Student: The target is the sporulation protein YabP from Bacillota, possibly just one domain of it: MQEILHSLTIEQQKSITVTGIESVASFSESQIALSLAGSNVKLYVTGSGLKITGFSKTSGTFTATGSVSGVRYGGKSLKAKLFK

The starting binder is a nanobody: QVQLVESGGGVVQPGRSLRLSCAASGSVSRIVIMGWYRQAPGKQRELVASILVAADLTNYADSVKGRFTISRDNSKNTMYLQMNSLKPEDTAVYYCYAQVPPSPDPSKPGAIDYWGQGTQVTVSS

How does it sit?

Tutor: Every structure and binding effect here is a prediction and may be mistaken. Numbering runs sequentially along each chain, not by an antibody scheme.

The nanobody lies against two target strands, Ser23 to Phe27 and Lys51 to Phe55. From CDR1, Val32 touches the target's Thr53 and Gly54, while Ile33 meets its Phe27 and Ile52. From CDR2, Ser50, Leu52, Ala54 and Leu57 cover a hydrophobic patch that includes the target's Val24, Phe27 and Phe55, and Asn59 hydrogen-bonds to the Phe27 backbone. Framework Tyr37 hydrogen-bonds to the target's Glu29. In CDR3, Gln99 rests against the target's Lys51, and Asp113 forms a salt bridge with that lysine.

Student: What does the substitution I33E do?

Tutor: It is predicted to be strongly deleterious. The binder's Ile33 nestles against the target's Phe27 and Ile52, whereas the glutamate candidate has no dependable pose. Burying a carboxylate among nonpolar side chains probably costs it water without supplying a partner.

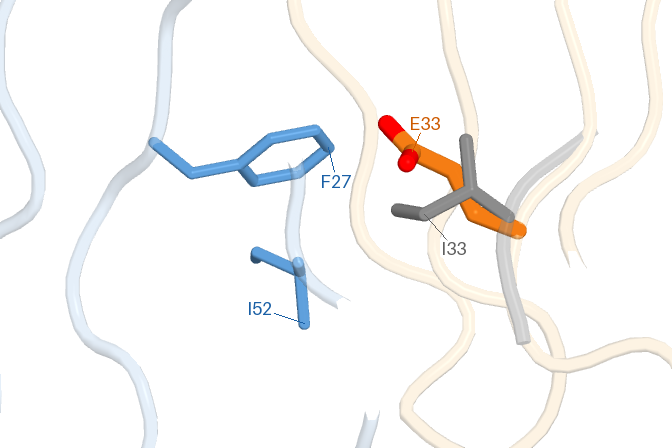
I33E overlaid on the earlier pose near Phe27 and Ile52, with the old side chain gray, the new one orange and target residues blue. Each close-up shows one of several predicted models, with close polar atoms joined by dashes; only those that persist from model to model count as bonds in the text.

Student: And L52I, in CDR2?

Tutor: That too is predicted to be strongly deleterious. The binder's Leu52 reaches the target's Val24, Phe27, Ile52 and Phe55, and with isoleucine the complex becomes uncertain. The two are equally large and similarly hydrophobic, so shape is the likely issue: isoleucine branches closer to the backbone.

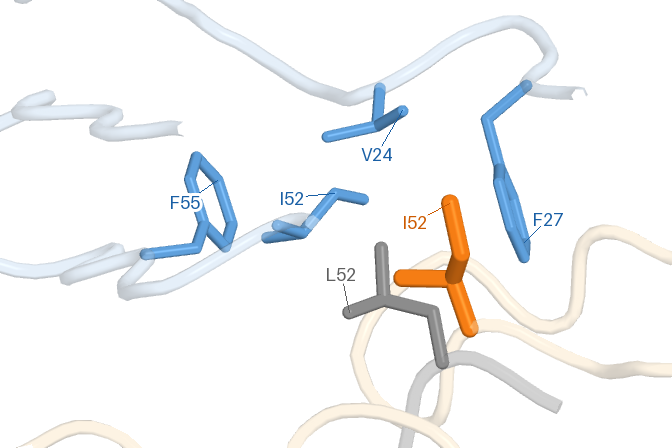
L52I beside the target's Val24, Phe27, Ile52 and Phe55.

Student: How does Q99R+S107T fare?

Tutor: This CDR3 pair is predicted to be beneficial, and it becomes the running best. Like the glutamine, Arg99 lies against the target's Lys51, but it adds a hydrogen bond to the backbone of the target's Ile52, which may outweigh having two positive charges close together. Thr107 grazes the target's Thr17, Thr61 and Thr63, where serine had no lasting contact, and the binder's Ala111 now meets the target's Thr53. Neither substitution can be credited separately.

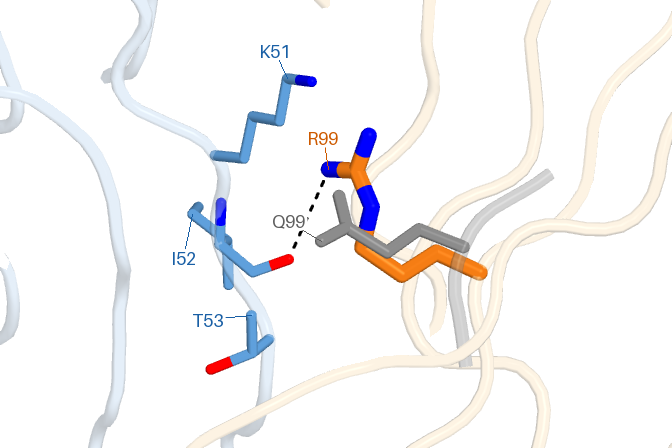
Q99R with the target's Lys51, Ile52 and Thr53.

Student: What if N59D is added to that?

Tutor: The prediction is strongly deleterious. Asn59, in CDR2, leans on the target's Phe27, and the aspartate candidate cannot be placed reliably. The shape hardly changes, so the trouble may be a negative charge beside an aromatic ring, or the loss of the amide's hydrogen-bond donor.

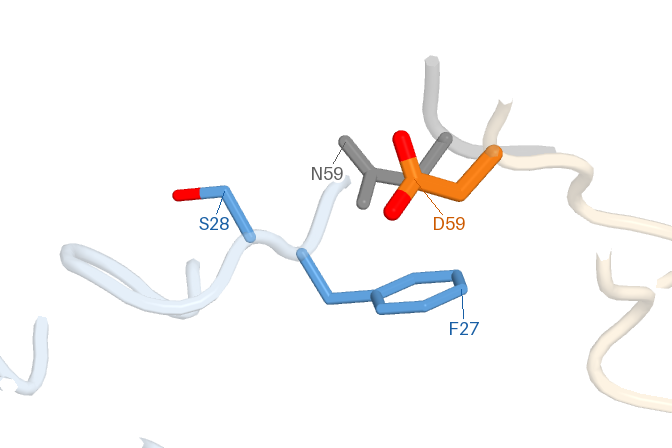
N59D next to the target's Phe27 and Ser28.

Student: What about A55L?

Tutor: It is predicted to be beneficial and joins the running best. The binder's Ala55, in CDR2, only brushes the target's Phe55, while leucine settles against both Phe55 and Val24. The longer side chain plausibly covers more hydrophobic surface, enough to offset a lost contact between the binder's Leu57 and the target's Ala25.

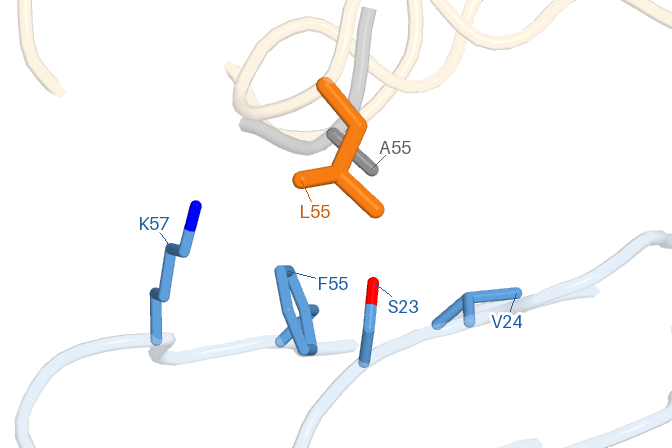
A55L among the target's Ser23, Val24, Phe55 and Lys57.

Student: What comes of I33V+A111S?

Tutor: Together they are predicted to be beneficial, so both are carried forward. Val33 keeps isoleucine's contact with the target's Ile52 but gives up Phe27. In CDR3, Ser111 only skims the target's Thr53, which alanine pressed against. Thinner contacts don't explain a gain, and either substitution could be responsible.

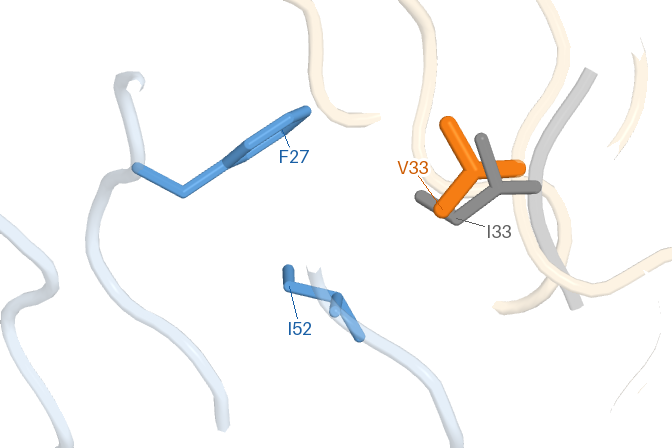
I33V near the target's Phe27 and Ile52.

Student: How about N59D+R99P?

Tutor: This candidate is predicted to be deleterious. Asp59 touches the target's Phe27 and Ser28, just as asparagine does in the running best. Arg99 lies along the target's Lys51 and Thr53 and hydrogen-bonds to the Ile52 backbone, whereas proline merely grazes Ile52. Losing that reach could matter, although N59D already fared poorly alone. Aspartate does hold a pose here, so it doesn't always disrupt the modelled complex.

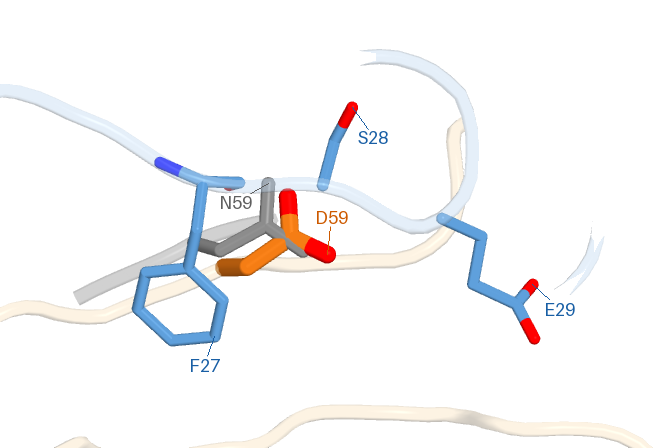
N59D with the target's Phe27, Ser28 and Glu29.

Student: And L57V+N59V?

Tutor: The pair is predicted to be strongly deleterious, with no trustworthy pose. The binder's Leu57 spans the target's Val24, Ser26 and Phe27, and Asn59 continues along Phe27 and Ser28. Valine may be too short at the first position and lacks the polar amide at the second, but their effects can't be separated.

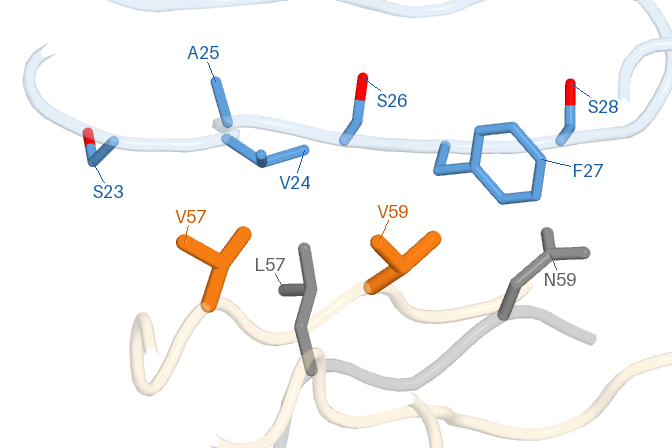
L57V+N59V along the target's strand and loop from Ser23 to Ser28.

Student: What happens with V33L+L55A?

Tutor: It is predicted to be strongly deleterious. Leu33 touches the target's Phe27 instead of the Ile52 that valine meets. Ala55 keeps the target's Phe55 but no longer reaches Val24. The binder also loses the contacts of framework Leu47 with the target's Glu29 and of Asn59 with Ser28. Undoing A55L probably costs something, and the differently shaped residue at 33 may shift the fit.

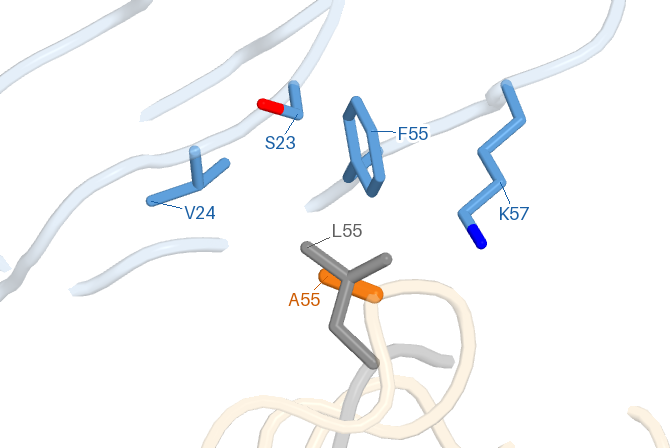
L55A near the target's Ser23, Val24, Phe55 and Lys57.

Student: What does P101S+D113Y do in CDR3?

Tutor: A strongly deleterious effect is predicted, and the binding mode becomes unclear. In the running best, Pro101 only grazes the target's Thr53, and Asp113 no longer has a persistent target contact, so direct contacts explain little. Proline restricts the backbone, and replacing it, or adding a bulky tyrosine, might alter the loop's shape.

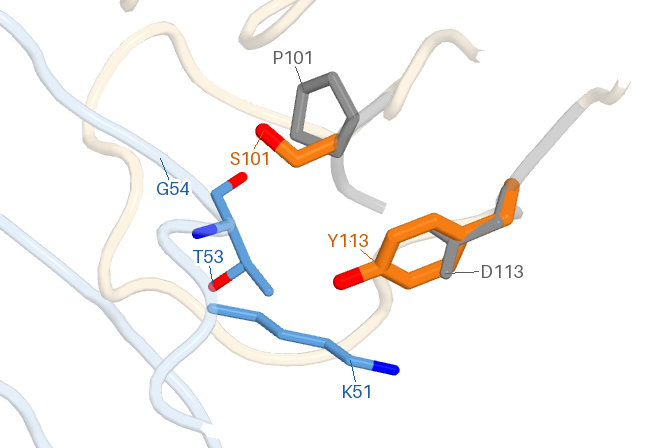
P101S+D113Y overlaid on the earlier pose, with the target's Lys51, Thr53 and Gly54.

Student: And V53I+L55A?

Tutor: That is predicted to be deleterious. The binder's position 53, in CDR2, makes no consistent target contact as valine or isoleucine, while Ala55 again lets go of the target's Val24. The binder's Tyr37 gains a hydrogen bond to the target's Glu29 as Leu47 loses touch with it, and Pro102 meets the target's Thr53. Those gains apparently don't compensate, which fits the earlier advantage of leucine at 55.

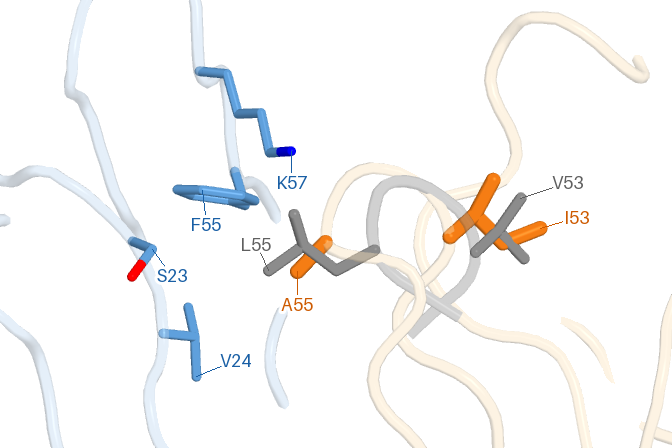
L55A+V53I with the target's Ser23, Val24, Phe55 and Lys57.

Student: How does R99K+S111R turn out?

Tutor: It is predicted to be strongly deleterious, and no convincing pose emerges. Lysine keeps the charge of the binder's Arg99 but is shorter, so it may miss the hydrogen bond to the target's Ile52 backbone. Arginine at 111 puts bulk and further positive charge where serine just brushes the target's Thr53. Either could be at fault.

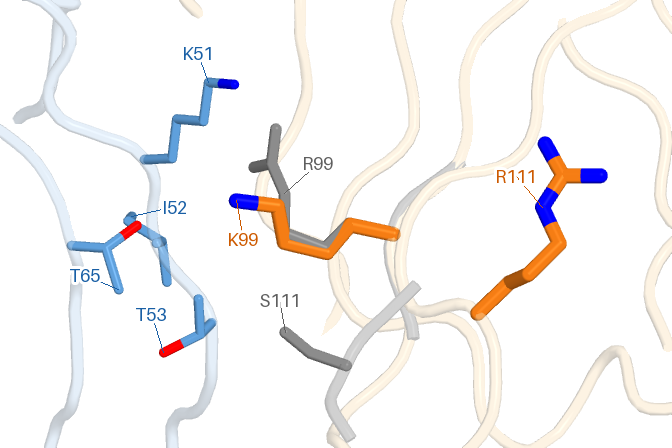
R99K+S111R overlaid on the earlier pose, with the target's Lys51, Ile52, Thr53 and Thr65.

Student: What about N59F+R99W?

Tutor: This also is predicted to be strongly deleterious. Asn59 against the target's Phe27 and Ser28, and Arg99 along its Lys51 to Thr53, both give way to large rings, and the placement becomes unreliable. These sites may have little room for rigid aromatics, and tryptophan may not reproduce arginine's hydrogen bond.

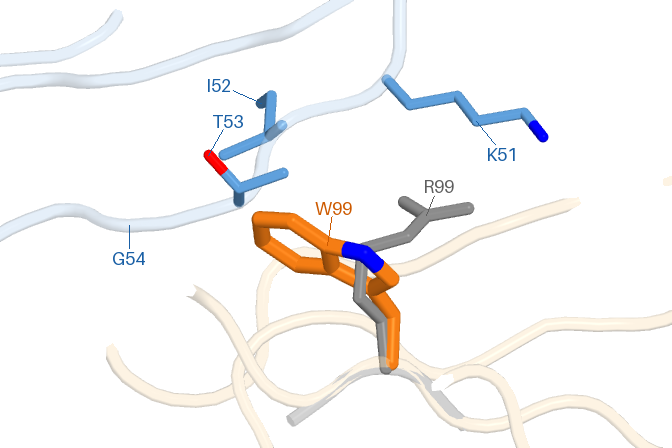
R99W overlaid on the earlier pose, beside the target's Lys51, Ile52, Thr53 and Gly54.

Student: What is the effect of V32S+L57V?

Tutor: The prediction is strongly deleterious, without a settled pose. The binder's Val32 covers the target's Thr53 and Gly54, and Leu57 covers Val24, Ser26 and Phe27. Both replacements remove nonpolar surface, which probably weakens the packing. L57V has now appeared in two poor candidates, though never alone.

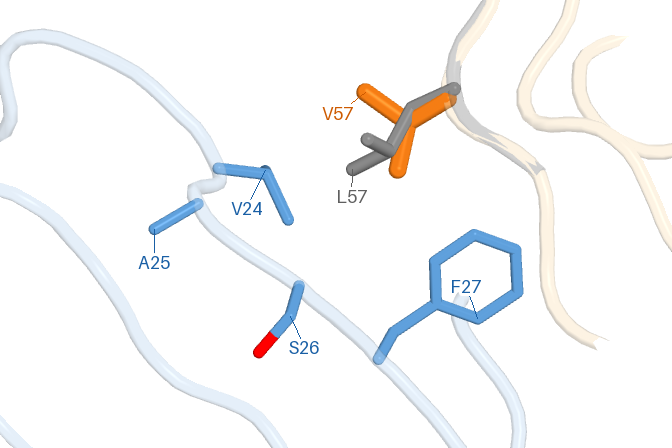
L57V overlaid on the earlier pose, by the target's Val24, Ala25, Ser26 and Phe27.

Student: And N59L+P101R?

Tutor: They are predicted to be strongly deleterious, leaving the arrangement in doubt. Leucine removes the amide of the binder's Asn59 beside the target's Phe27 and Ser28. Arginine replaces Pro101, which lightly touches the target's Thr53, and might loosen CDR3 or add unwelcome charge. The blame can't be divided.

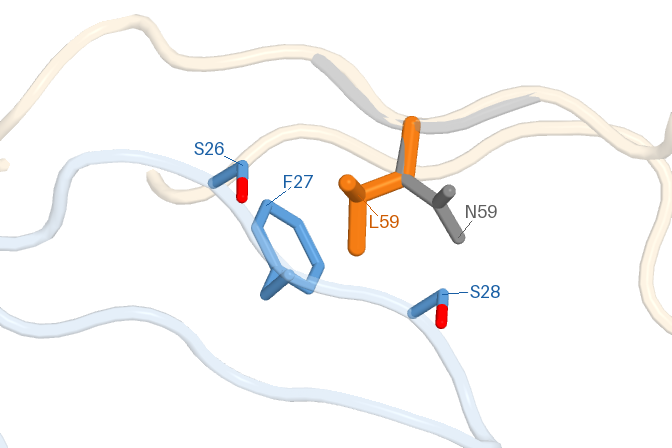
N59L overlaid on the earlier pose, near the target's Ser26, Phe27 and Ser28.

Student: How does V33I+L52I do?

Tutor: It is predicted to be strongly deleterious. In the running best, Val33 meets the target's Ile52, and the binder's Leu52 meets Val24, Phe27 and Ile52; the candidate has no credible pose. Isoleucine at 33 held a pose in earlier designs, while L52I alone lost it, so L52I is the likelier cause.

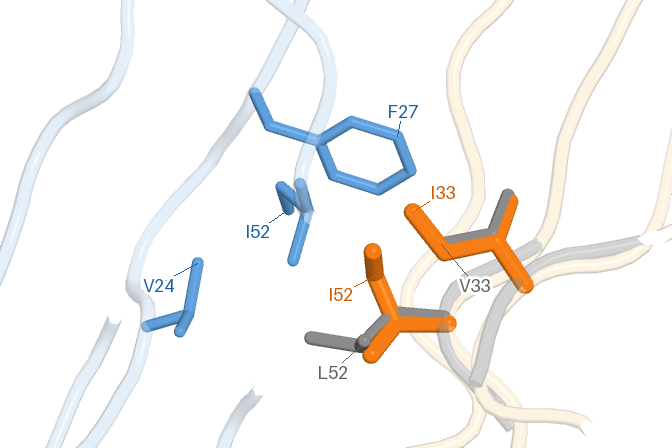
V33I+L52I overlaid on the earlier pose, with the target's Val24, Phe27 and Ile52.

Student: Which design is best overall?

Tutor: The one carrying I33V+A55L+Q99R+S107T+A111S. It is predicted to be a large improvement on the start, though its modelled interface is only moderately certain.

Its sequence is: QVQLVESGGGVVQPGRSLRLSCAASGSVSRIVVMGWYRQAPGKQRELVASILVALDLTNYADSVKGRFTISRDNSKNTMYLQMNSLKPEDTAVYYCYARVPPSPDPTKPGSIDYWGQGTQVTVSS

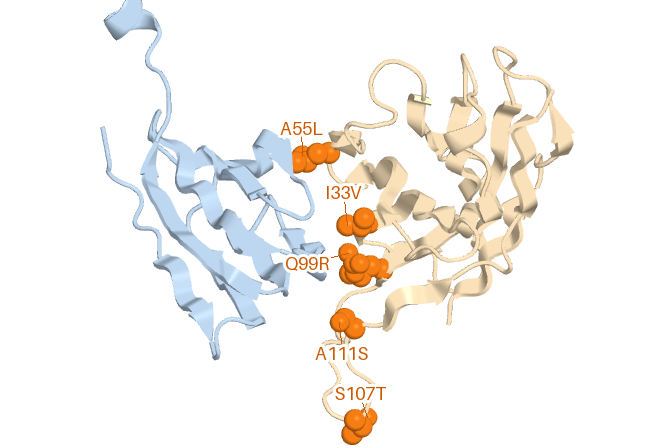
The whole final complex, with the target pale blue, the binder pale orange and the side chains that differ from the start as orange spheres.

Student: So what does this target want from a binder?

Tutor: The predictions favor well-fitted hydrophobic cover for the target's Val24, Phe27, Ile52 and Phe55. In the binder, that means leucine at 52, 55 and 57, supported by Ser50 and Ala54, with valines at 32 and 33. The evidence is cleanest for Leu52 and Leu55, each compared through a single substitution.

Around that patch, they favor Asn59 beside the target's Phe27 and Ser28, where no replacement gave a better candidate, and Arg99, whose long side chain hydrogen-bonds to the target's Ile52 backbone. Arg99, like Val33, Thr107 and Ser111, arrived in a pair, so its own share is uncertain.

They argue against an acidic residue at binder position 33 or 59, isoleucine at 52 and alanine at 55. More tentatively, they discourage shortening Leu57, making position 32 polar, replacing Pro101 or putting large aromatics at 59 and 99.